# Shaping a minibinder for ribosomal protein bL25

How can a small helical protein cover a surface where oily and charged groups lie side by side? This site on Clostridium large ribosomal subunit protein bL25 mixes hydrophobic strand residues with acids, amides and bases. Burying the former is generally favorable, while the latter need partners to replace the water they lose.

Target sequence: MECLNLKKRTVNSGHSAKKLRRQGLVPGILYGGNRQNFLFEIGEMDLNREILNNGEFGLVNINIDGHDEKALIKEVQKNPVTHEIIHIDLESVDNSKIVNAEVPIKYYNESLLKKNGAIVQKEKGTIMVKCSSENIPKYIEIDLKDRHSRAIRVNDVEFGETIDFLESPETILASITYTKRDESADD

Starting binder, 66 residues: GLRRLLDPIRPFAARMRAKGNGKAIEEYLGKFSSKQLIRFAREFANGDDEADIQTAVDSLEVLQAH

Predicted structure:
């Protein structure tokens, strides 16, 4: 598994965030560990590859001064025009650290609903959870097969692990709208 | 919003640094929540000068104490 190499960033470096980005580097912050919090810089291409392969959420392996550890991606800021990553926030995690994590939602069998005249509108792409860093799911999976309700809410998600959803149970994740079947074939 | 919180920090920090009073900066930042301090660190780390970068460092140091 690839490891993101963090280089500590100091005031004395003289490099603005713009200068770092022109040099192919992305500024970031690391916090939440037993070590001192710090500003860092990281190679843009390495970061882009990590995010392309594993997404903008969840755990990443990082290296700091030759020592490997895990961090949770807390935020990826992008330039809205160029889509380039301009900043990243990382939270240091230990084994079993309790964290608040944003977990992406993956919907299954949407095509079966569409085949039956349903339109699925996805209101949220992620759910905020509180859990041990060891138990952060890569995705929250929602199977749309045999769904009868017009809304899928946080309360409808079954994940039998030690995970606490930080969203209201009534929060809508997706809306399902049925269109009437065309009965013109009878005429 | 966040901008209203950020705007006063920059001139206050500049005045206190000119007086050699970094402790006052730490005390001021200490009034903010951990969530706010993380946002300050991110926003100031995106800054264009050394004063902003130092304020990002200060925010993370105060966060550490929380």
């Amino acid at each position: 598994m690839e490891c993101l190499n963090l280089k500590k960033r100091t005031v004395n470096s003289g490099h603005s965030a713009k200068k770092l980005r022109r040099q192919g580097l992305v500024p970031g912050i690391l916090y939440g560990g037993n070590r001192q919090n710090f500003l860092f810089e990281i190679g843009e291409m390495d970061l882009n590859r990590e995010i392309l392969n594993n997404g903008e959420f969840g755990l990443v392996n990082i290296n700091i001064d030759g020592h490997d550890e895990k961090a949770l991606i807390k935020e990826v800021q992008k330039n809205p025009v160029t889509h380039e990553i301009i900043h990243i926030d990382l939270e240091s995690v230990d084994n079993s650290k309790i964290v608040n994590a944003e977990v992406p939602i993956k919907y299954y069998n949407e095509s079966l609903l569409k085949k039956n005249g349903a339109i699925v509108q996805k209101e949220k792409g992620t759910i905020m959870v509180k859990c041990s860093s060891e138990n952060i799911p890569k995705y929250i999976e929602i199977d749309l097969k045999d769904r009868h309700s017009r809304a899928i809410r946080v309360n409808d998600v079954e994940f039998g692990e030690t995970i606490d959803f930080l969203e209201s149970p009534e929060t809508i994740l997706a809306s399902i709208t049925y269109t009437k079947r065309d009965e013109s074939a009878d005429d | 919003g966040l901008r209203r919180l950020l705007d006063p920090i920059r001139p206050f920090a500049a005045r206190m640094r000119a007086k050699g009073n970094g402790k006052a900066i730490e005390e001021y930042l200490g009034k903010f929540s951990s969530k706010q301090l993380i946002r300050f660190a991110r926003e100031f780390a995106n800054g264009d000068d050394e004063a902003d970068i130092q304020t990002a460092v200060d925010s993370l140091e105060v966060l550490q104490a929380h």

All structures and binding effects described here are computed, and none is measured. Each mutant is compared with its parent, the best design so far.

## 1. N46Q, G47S

What happens when N46Q lengthens an amide in binder helix 3 and G47S adds a side chain in the following loop?

Result: The pair is expected to help, and this mutant becomes the parent. Q46 keeps the hydrogen bond to target Q77 and contact with H87, but loses the bond to R21. S47 preserves the backbone bond to target A17.

Elsewhere, binder A45 meets target L39, and binder D48 reaches target S16 and the K18 backbone, while binder E50 leaves target V11. The loop may sit better, though neither mutation can be credited alone.

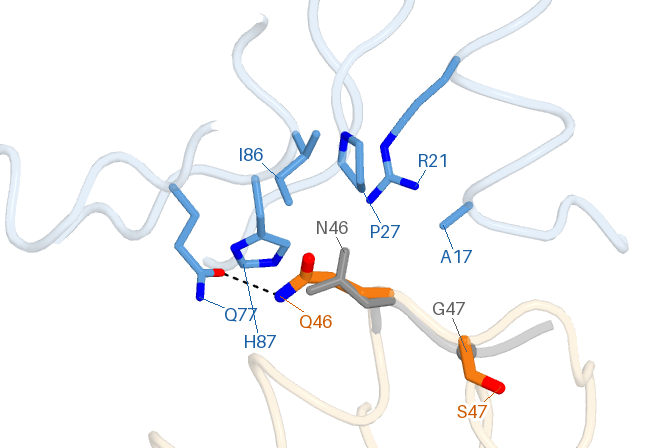
N46Q and G47S, with old side chains gray, new ones orange, and target residues including A17, R21, Q77 and H87 blue. The close-ups each come from a single predicted structure, whose polar contacts are dashed; some don't hold up in repeat predictions, and the text doesn't count them.

## 2. R39A, E50D, A65Q

How does the binder respond to R39A in helix 3, with E50D and A65Q in helix 4?

Result: It is predicted to bind better, and all three mutations carry forward. E50 only grazes target G14, whereas the shorter D50 rests against target V11. Binder positions 39 and 65 have no stable contact before or after, so the fit at V11 is a plausible but unisolated cause.

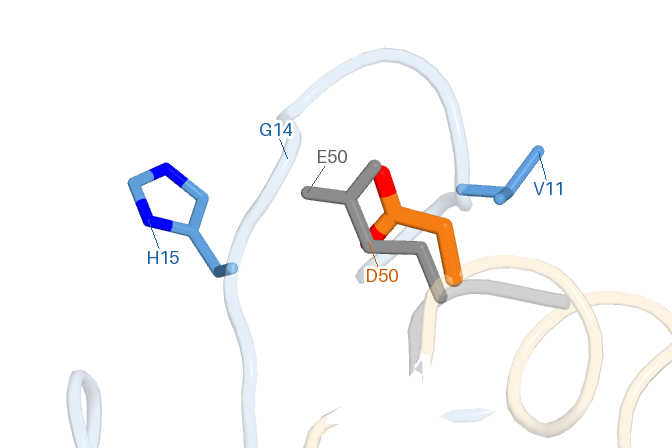
E50D beside target V11, G14 and H15.

## 3. P8E, N21D, K31L

What follows from P8E in helix 1, N21D in a loop and K31L in helix 2?

Result: The mutant outperforms its parent in silico and replaces it. None of these positions engages the target in either design, although binder E43 gains a hydrogen bond to target Q77. An indirect effect through helix stability or overall charge is possible.

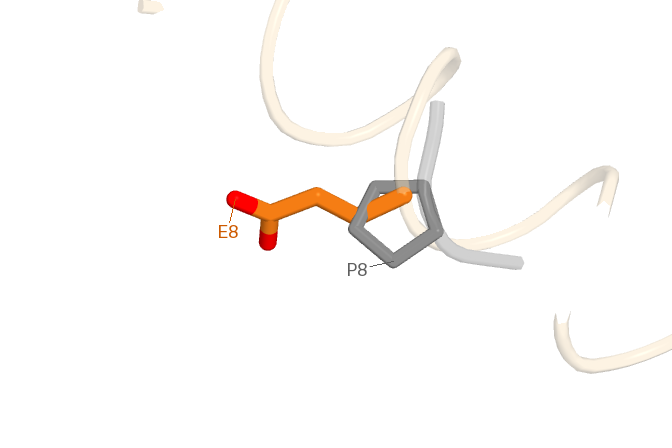
P8E, with no target residue close enough to draw.

## 4. R42H, E43H

How do neighboring histidines, R42H and E43H, fare in helix 3?

Result: They are expected to hurt, so the parent stays. R42 forms salt bridges with target E75 and D89. H42 instead hydrogen-bonds to target Q77, H87 and D89, while H43 loses the bond E43 makes to Q77. A shorter, mostly neutral histidine probably complements the target's acids less well than arginine.

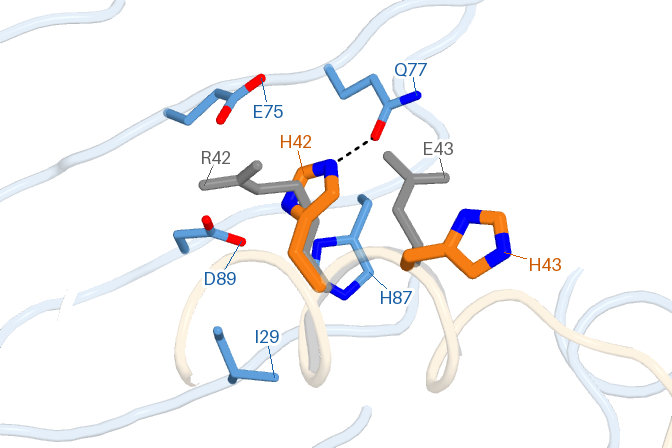
R42H and E43H near target E75, Q77, H87 and D89.

## 5. A41P, R42L, Q64E

What do A41P and R42L in helix 3 do alongside Q64E in helix 4?

Result: The combination is predicted to be severely damaging. In the parent, A41 touches target I29, R42 pairs with the target's acids, and Q64 hydrogen-bonds to target R35 and N37. The mutant docks differently, with none of the new residues in steady contact. Proline may distort the helix, and leucine cannot form salt bridges.

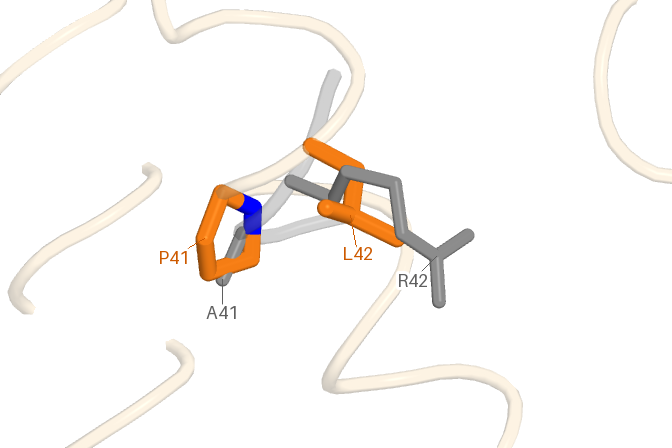
R42L and A41P, with the old binder laid onto the new pose and no target residue near enough to draw.

## 6. G1S, E27A, V57A

What is the effect of G1S at the binder's start, E27A in helix 2 and V57A in helix 4?

Result: These mutations are predicted to be tolerated, with no clear gain, and are not kept. Positions 1 and 27 remain off the interface. Alanine at 57 only brushes target L39, which valine covers, and binder A45 also loses that contact. Binder I53 gains contact with target R9, perhaps compensating.

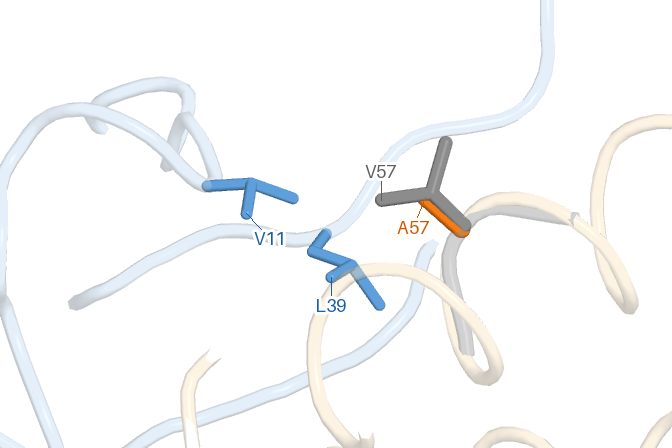
V57A beside target V11 and L39.

## 7. A45E, Q46T, D48F

How do A45E and Q46T at the end of helix 3 combine with D48F in the loop?

Result: The mutant is predicted to bind far worse. The parent's A45 backbone bonds to target R9, its Q46 to target Q77, and its D48 to the target K18 backbone. Larger residues may crowd this turn, but the mutant cannot be placed reliably, so its contacts are unknown.

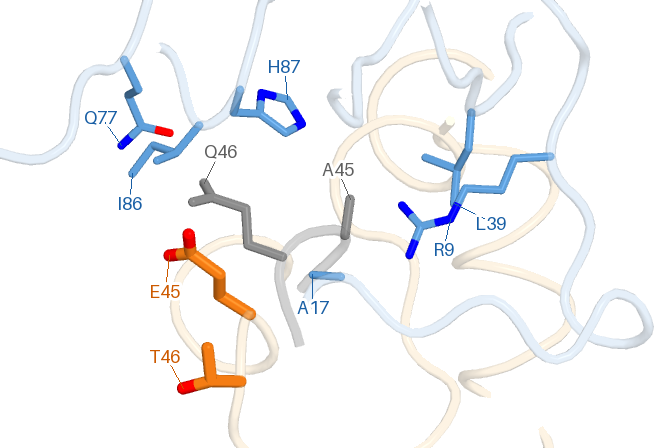
Q46T and A45E laid onto the parent's pose, near target R9, L39, Q77 and H87.

## 8. I38V, E43L, L63A

What comes of I38V and E43L in helix 3, together with L63A in helix 4?

Result: This mutant underperforms by a wide margin in silico. Binder I38 and L63 both lean on target Y31. V38 still does, but A63 merely skims target N37. L43 loses the hydrogen bond to target Q77, and binder Q64 loses one to N37. Thinner cover of the tyrosine ring and lost polar bonds may both contribute.

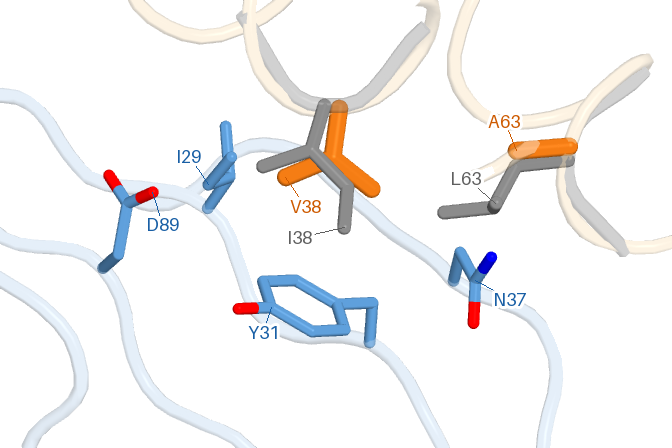
I38V and L63A near target I29, Y31 and N37.

## 9. Q46D, D48E

What if Q46D puts an acid at the end of helix 3 and D48E lengthens the one in the loop?

Result: The mutant is predicted to bind much more weakly. D46 trades target Q77 and H87 for a salt bridge with R21, while E48 stays against target S16 and K18. Binder Q64 gains a bond to the target G33 backbone, but binder R42 loses its packing against Q77 and D89, and E43 its bond to Q77. The new bonds apparently cannot repay the disruption around target Q77.

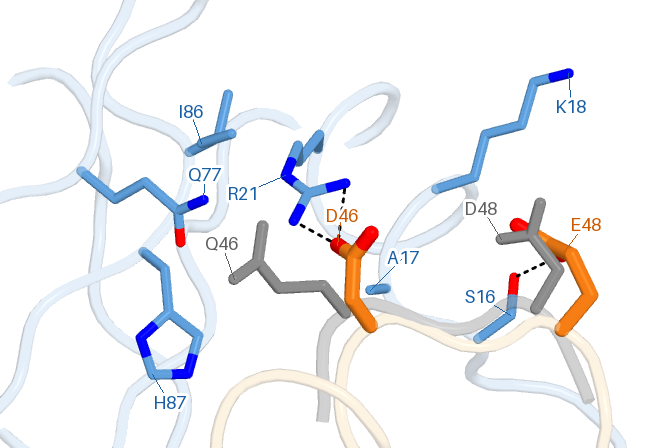
Q46D and D48E with target S16, K18, R21, Q77 and H87.

## 10. R42T, S47F, L60W

Where do R42T in helix 3, S47F in the loop and L60W in helix 4 leave the design?

Result: They are expected to hurt greatly, and no dependable binding arrangement emerges. Threonine cannot reproduce the salt bridges of R42. Bulky rings may also fit poorly where S47 meets target A17 and where L60 nestles among target I29, N37, F38 and L39.

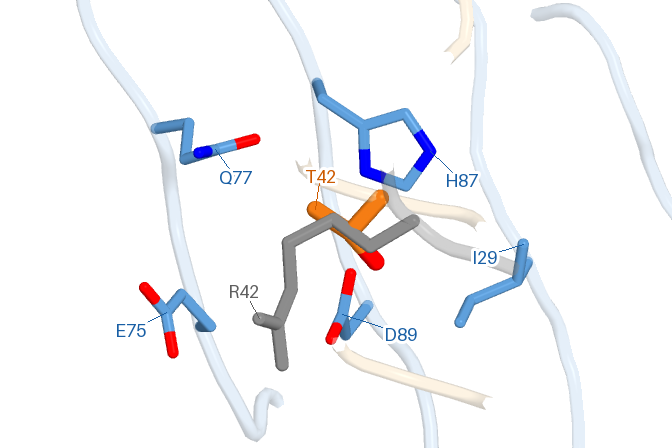
R42T laid onto the parent's pose, near target E75, Q77 and D89.

## 11. L5I, D7N, E27D

What do L5I and D7N in helix 1 bring, along with E27D in helix 2?

Result: Predicted binding is about the same, and the parent is retained. Neither the old nor the new residues hold a contact with the target, consistent with conservative changes away from the interface mattering little.

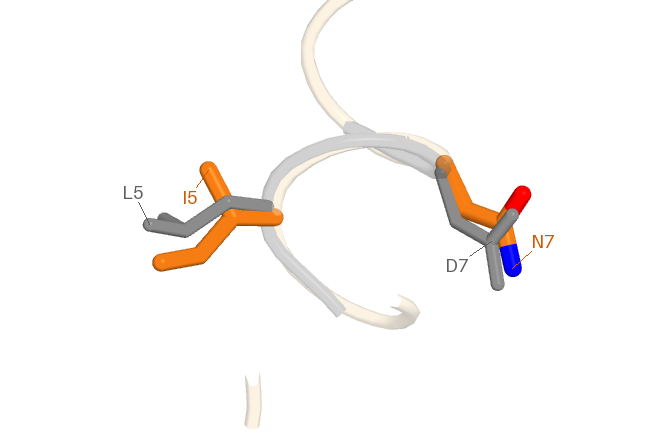
L5I and D7N, with no target residue within drawing range.

## 12. S47E, L63K, Q64M

How does S47E in the loop fare with L63K and Q64M in helix 4?

Result: The set is predicted to be highly damaging, leaving the binder's placement uncertain. Charges replace both the serine beside target A17 and the leucine on target Y31. Methionine also lacks the amide that bonds to target R35 and N37. Any of these could explain the loss.

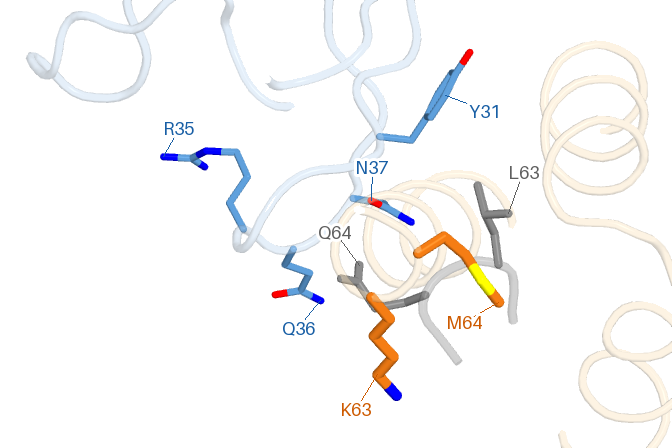
Q64M and L63K laid onto the parent's pose, beside target Y31, R35, Q36 and N37.

## 13. R4E, E27A, S34D

What happens when R4E, E27A and S34D redistribute charge across helices 1, 2 and 3?

Result: The mutant roughly matches its parent in silico and is not adopted. These positions make no lasting target contact before or after, which suggests some freedom in their charge.

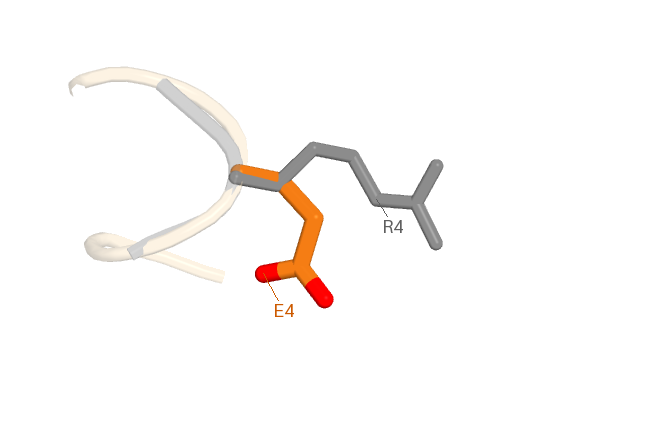
R4E, with no target residue near enough to show.

## 14. D48E, L63F, Q64V

What follows when D48E in the loop joins L63F and Q64V in helix 4?

Result: Far weaker binding is predicted, with no trustworthy model of the complex. The parent uses D48 at target S16 and K18, L63 at target Y31, and Q64 at target R35 through N37. Valine's side chain cannot hydrogen-bond, and the other replacements may be too large, but their effects cannot be separated.

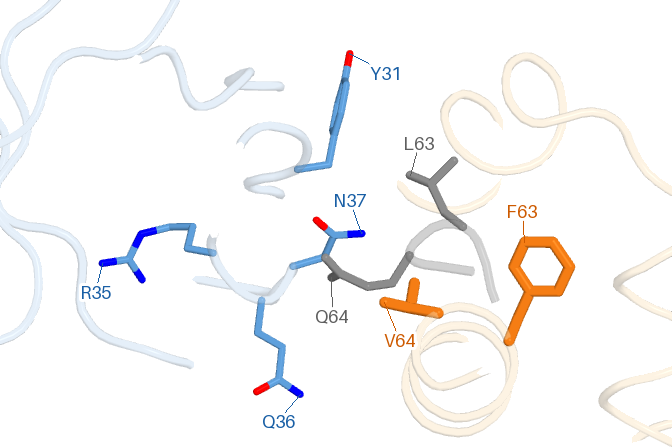
Q64V and L63F laid onto the parent's pose, near target Y31, R35 and N37.

## 15. S47G, I53L, L60A

How does the loop reversion S47G behave with I53L and L60A in helix 4?

Result: The mutant underperforms heavily in silico, and its docking is unresolved. Glycine supports the bond to target A17 in the starting design, and I53L only reshapes the side chain on target V11. Suspicion therefore falls on L60A, which would leave a gap over target I29, F38 and L39, although it is not tested alone.

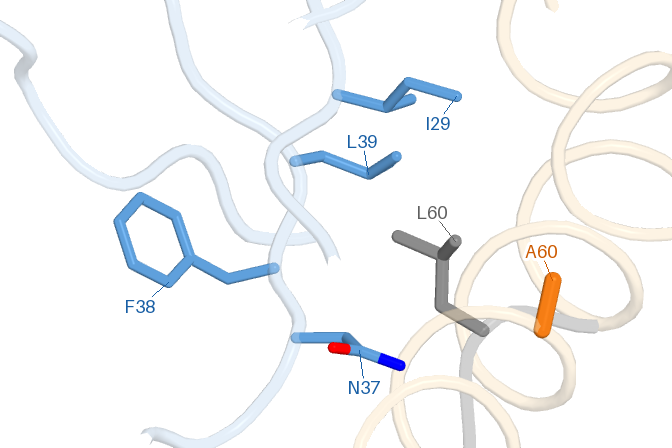
L60A laid onto the parent's pose, with target I29, N37, F38 and L39.

## 16. D48R, D50E, L63M

What is the effect of D48R in the loop, plus D50E and L63M in helix 4?

Result: These are expected to hurt substantially, and the new contacts cannot be assigned reliably. D48R puts a positive charge near target K18, which may repel it. D50E and L63M could also disturb the parent's fit against target V11 and Y31, respectively.

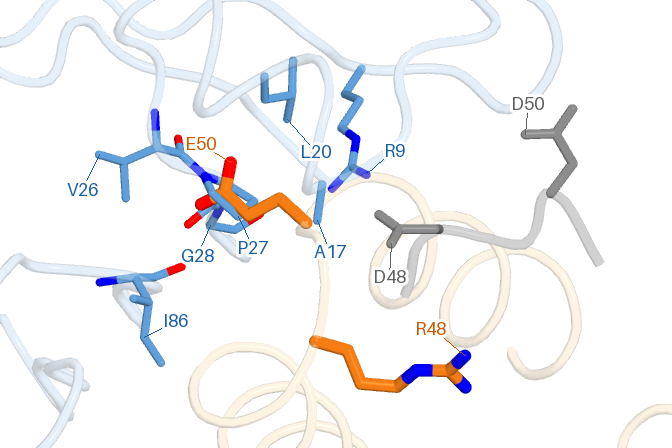
D48R and D50E laid onto the parent's pose, with target residues including R9, A17 and P27.

## 17. I38E, L60M

What do I38E in helix 3 and L60M in helix 4 do together?

Result: The mutant is predicted to bind much worse. E38 still lies against target Y31, and M60 keeps target I29, N37 and F38 but loses L39. Though most contacts survive, partly burying an acid beside an aromatic ring is probably costly, and methionine may fit less snugly.

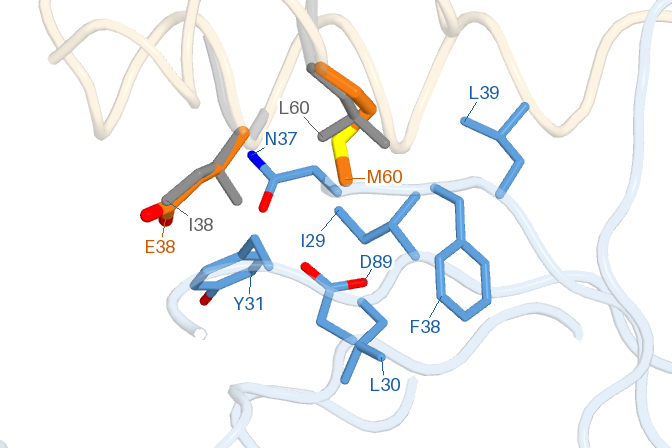
L60M and I38E near target I29, Y31, F38 and L39.

## What does this target want from a binder?

The best design is mutant 3, which carries P8E, N21D, K31L, R39A, N46Q, G47S, E50D and A65Q. It is predicted to bind far more tightly than the starting design, with a confidently modelled interface.

Final sequence: GLRRLLDEIRPFAARMRAKGDGKAIEEYLGLFSSKQLIAFAREFAQSDDDADIQTAVDSLEVLQQH

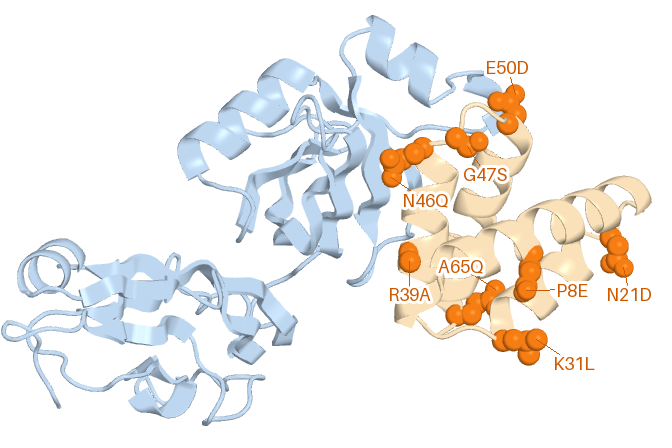
The final complex, with the target pale blue, the binder pale orange and side chains that differ from the start as orange spheres.

Because the mutations come in groups, preferences at single positions are inferences. The predictions favor branched hydrophobic side chains over the target's strands: binder I38 and L63 on target Y31, and binder L60 among target I29, F38 and L39. Small alanines at binder positions 41 and 45 complete this face.

For the polar regions, they favor binder R42 facing target E75 and D89, binder E43 and Q46 bonding to target Q77, and binder Q64 bonding to target R35 and N37. Around the binder's loop, short polar S47, D48 and D50 suit target A17, K18 and V11, respectively.

Binder position 57 and several positions off the interface appear forgiving. The predictions disfavor combinations that shrink, enlarge or charge the main hydrophobic residues, remove R42 or Q64, put proline in helix 3, or crowd the loop, and a new salt bridge is no guarantee of a gain.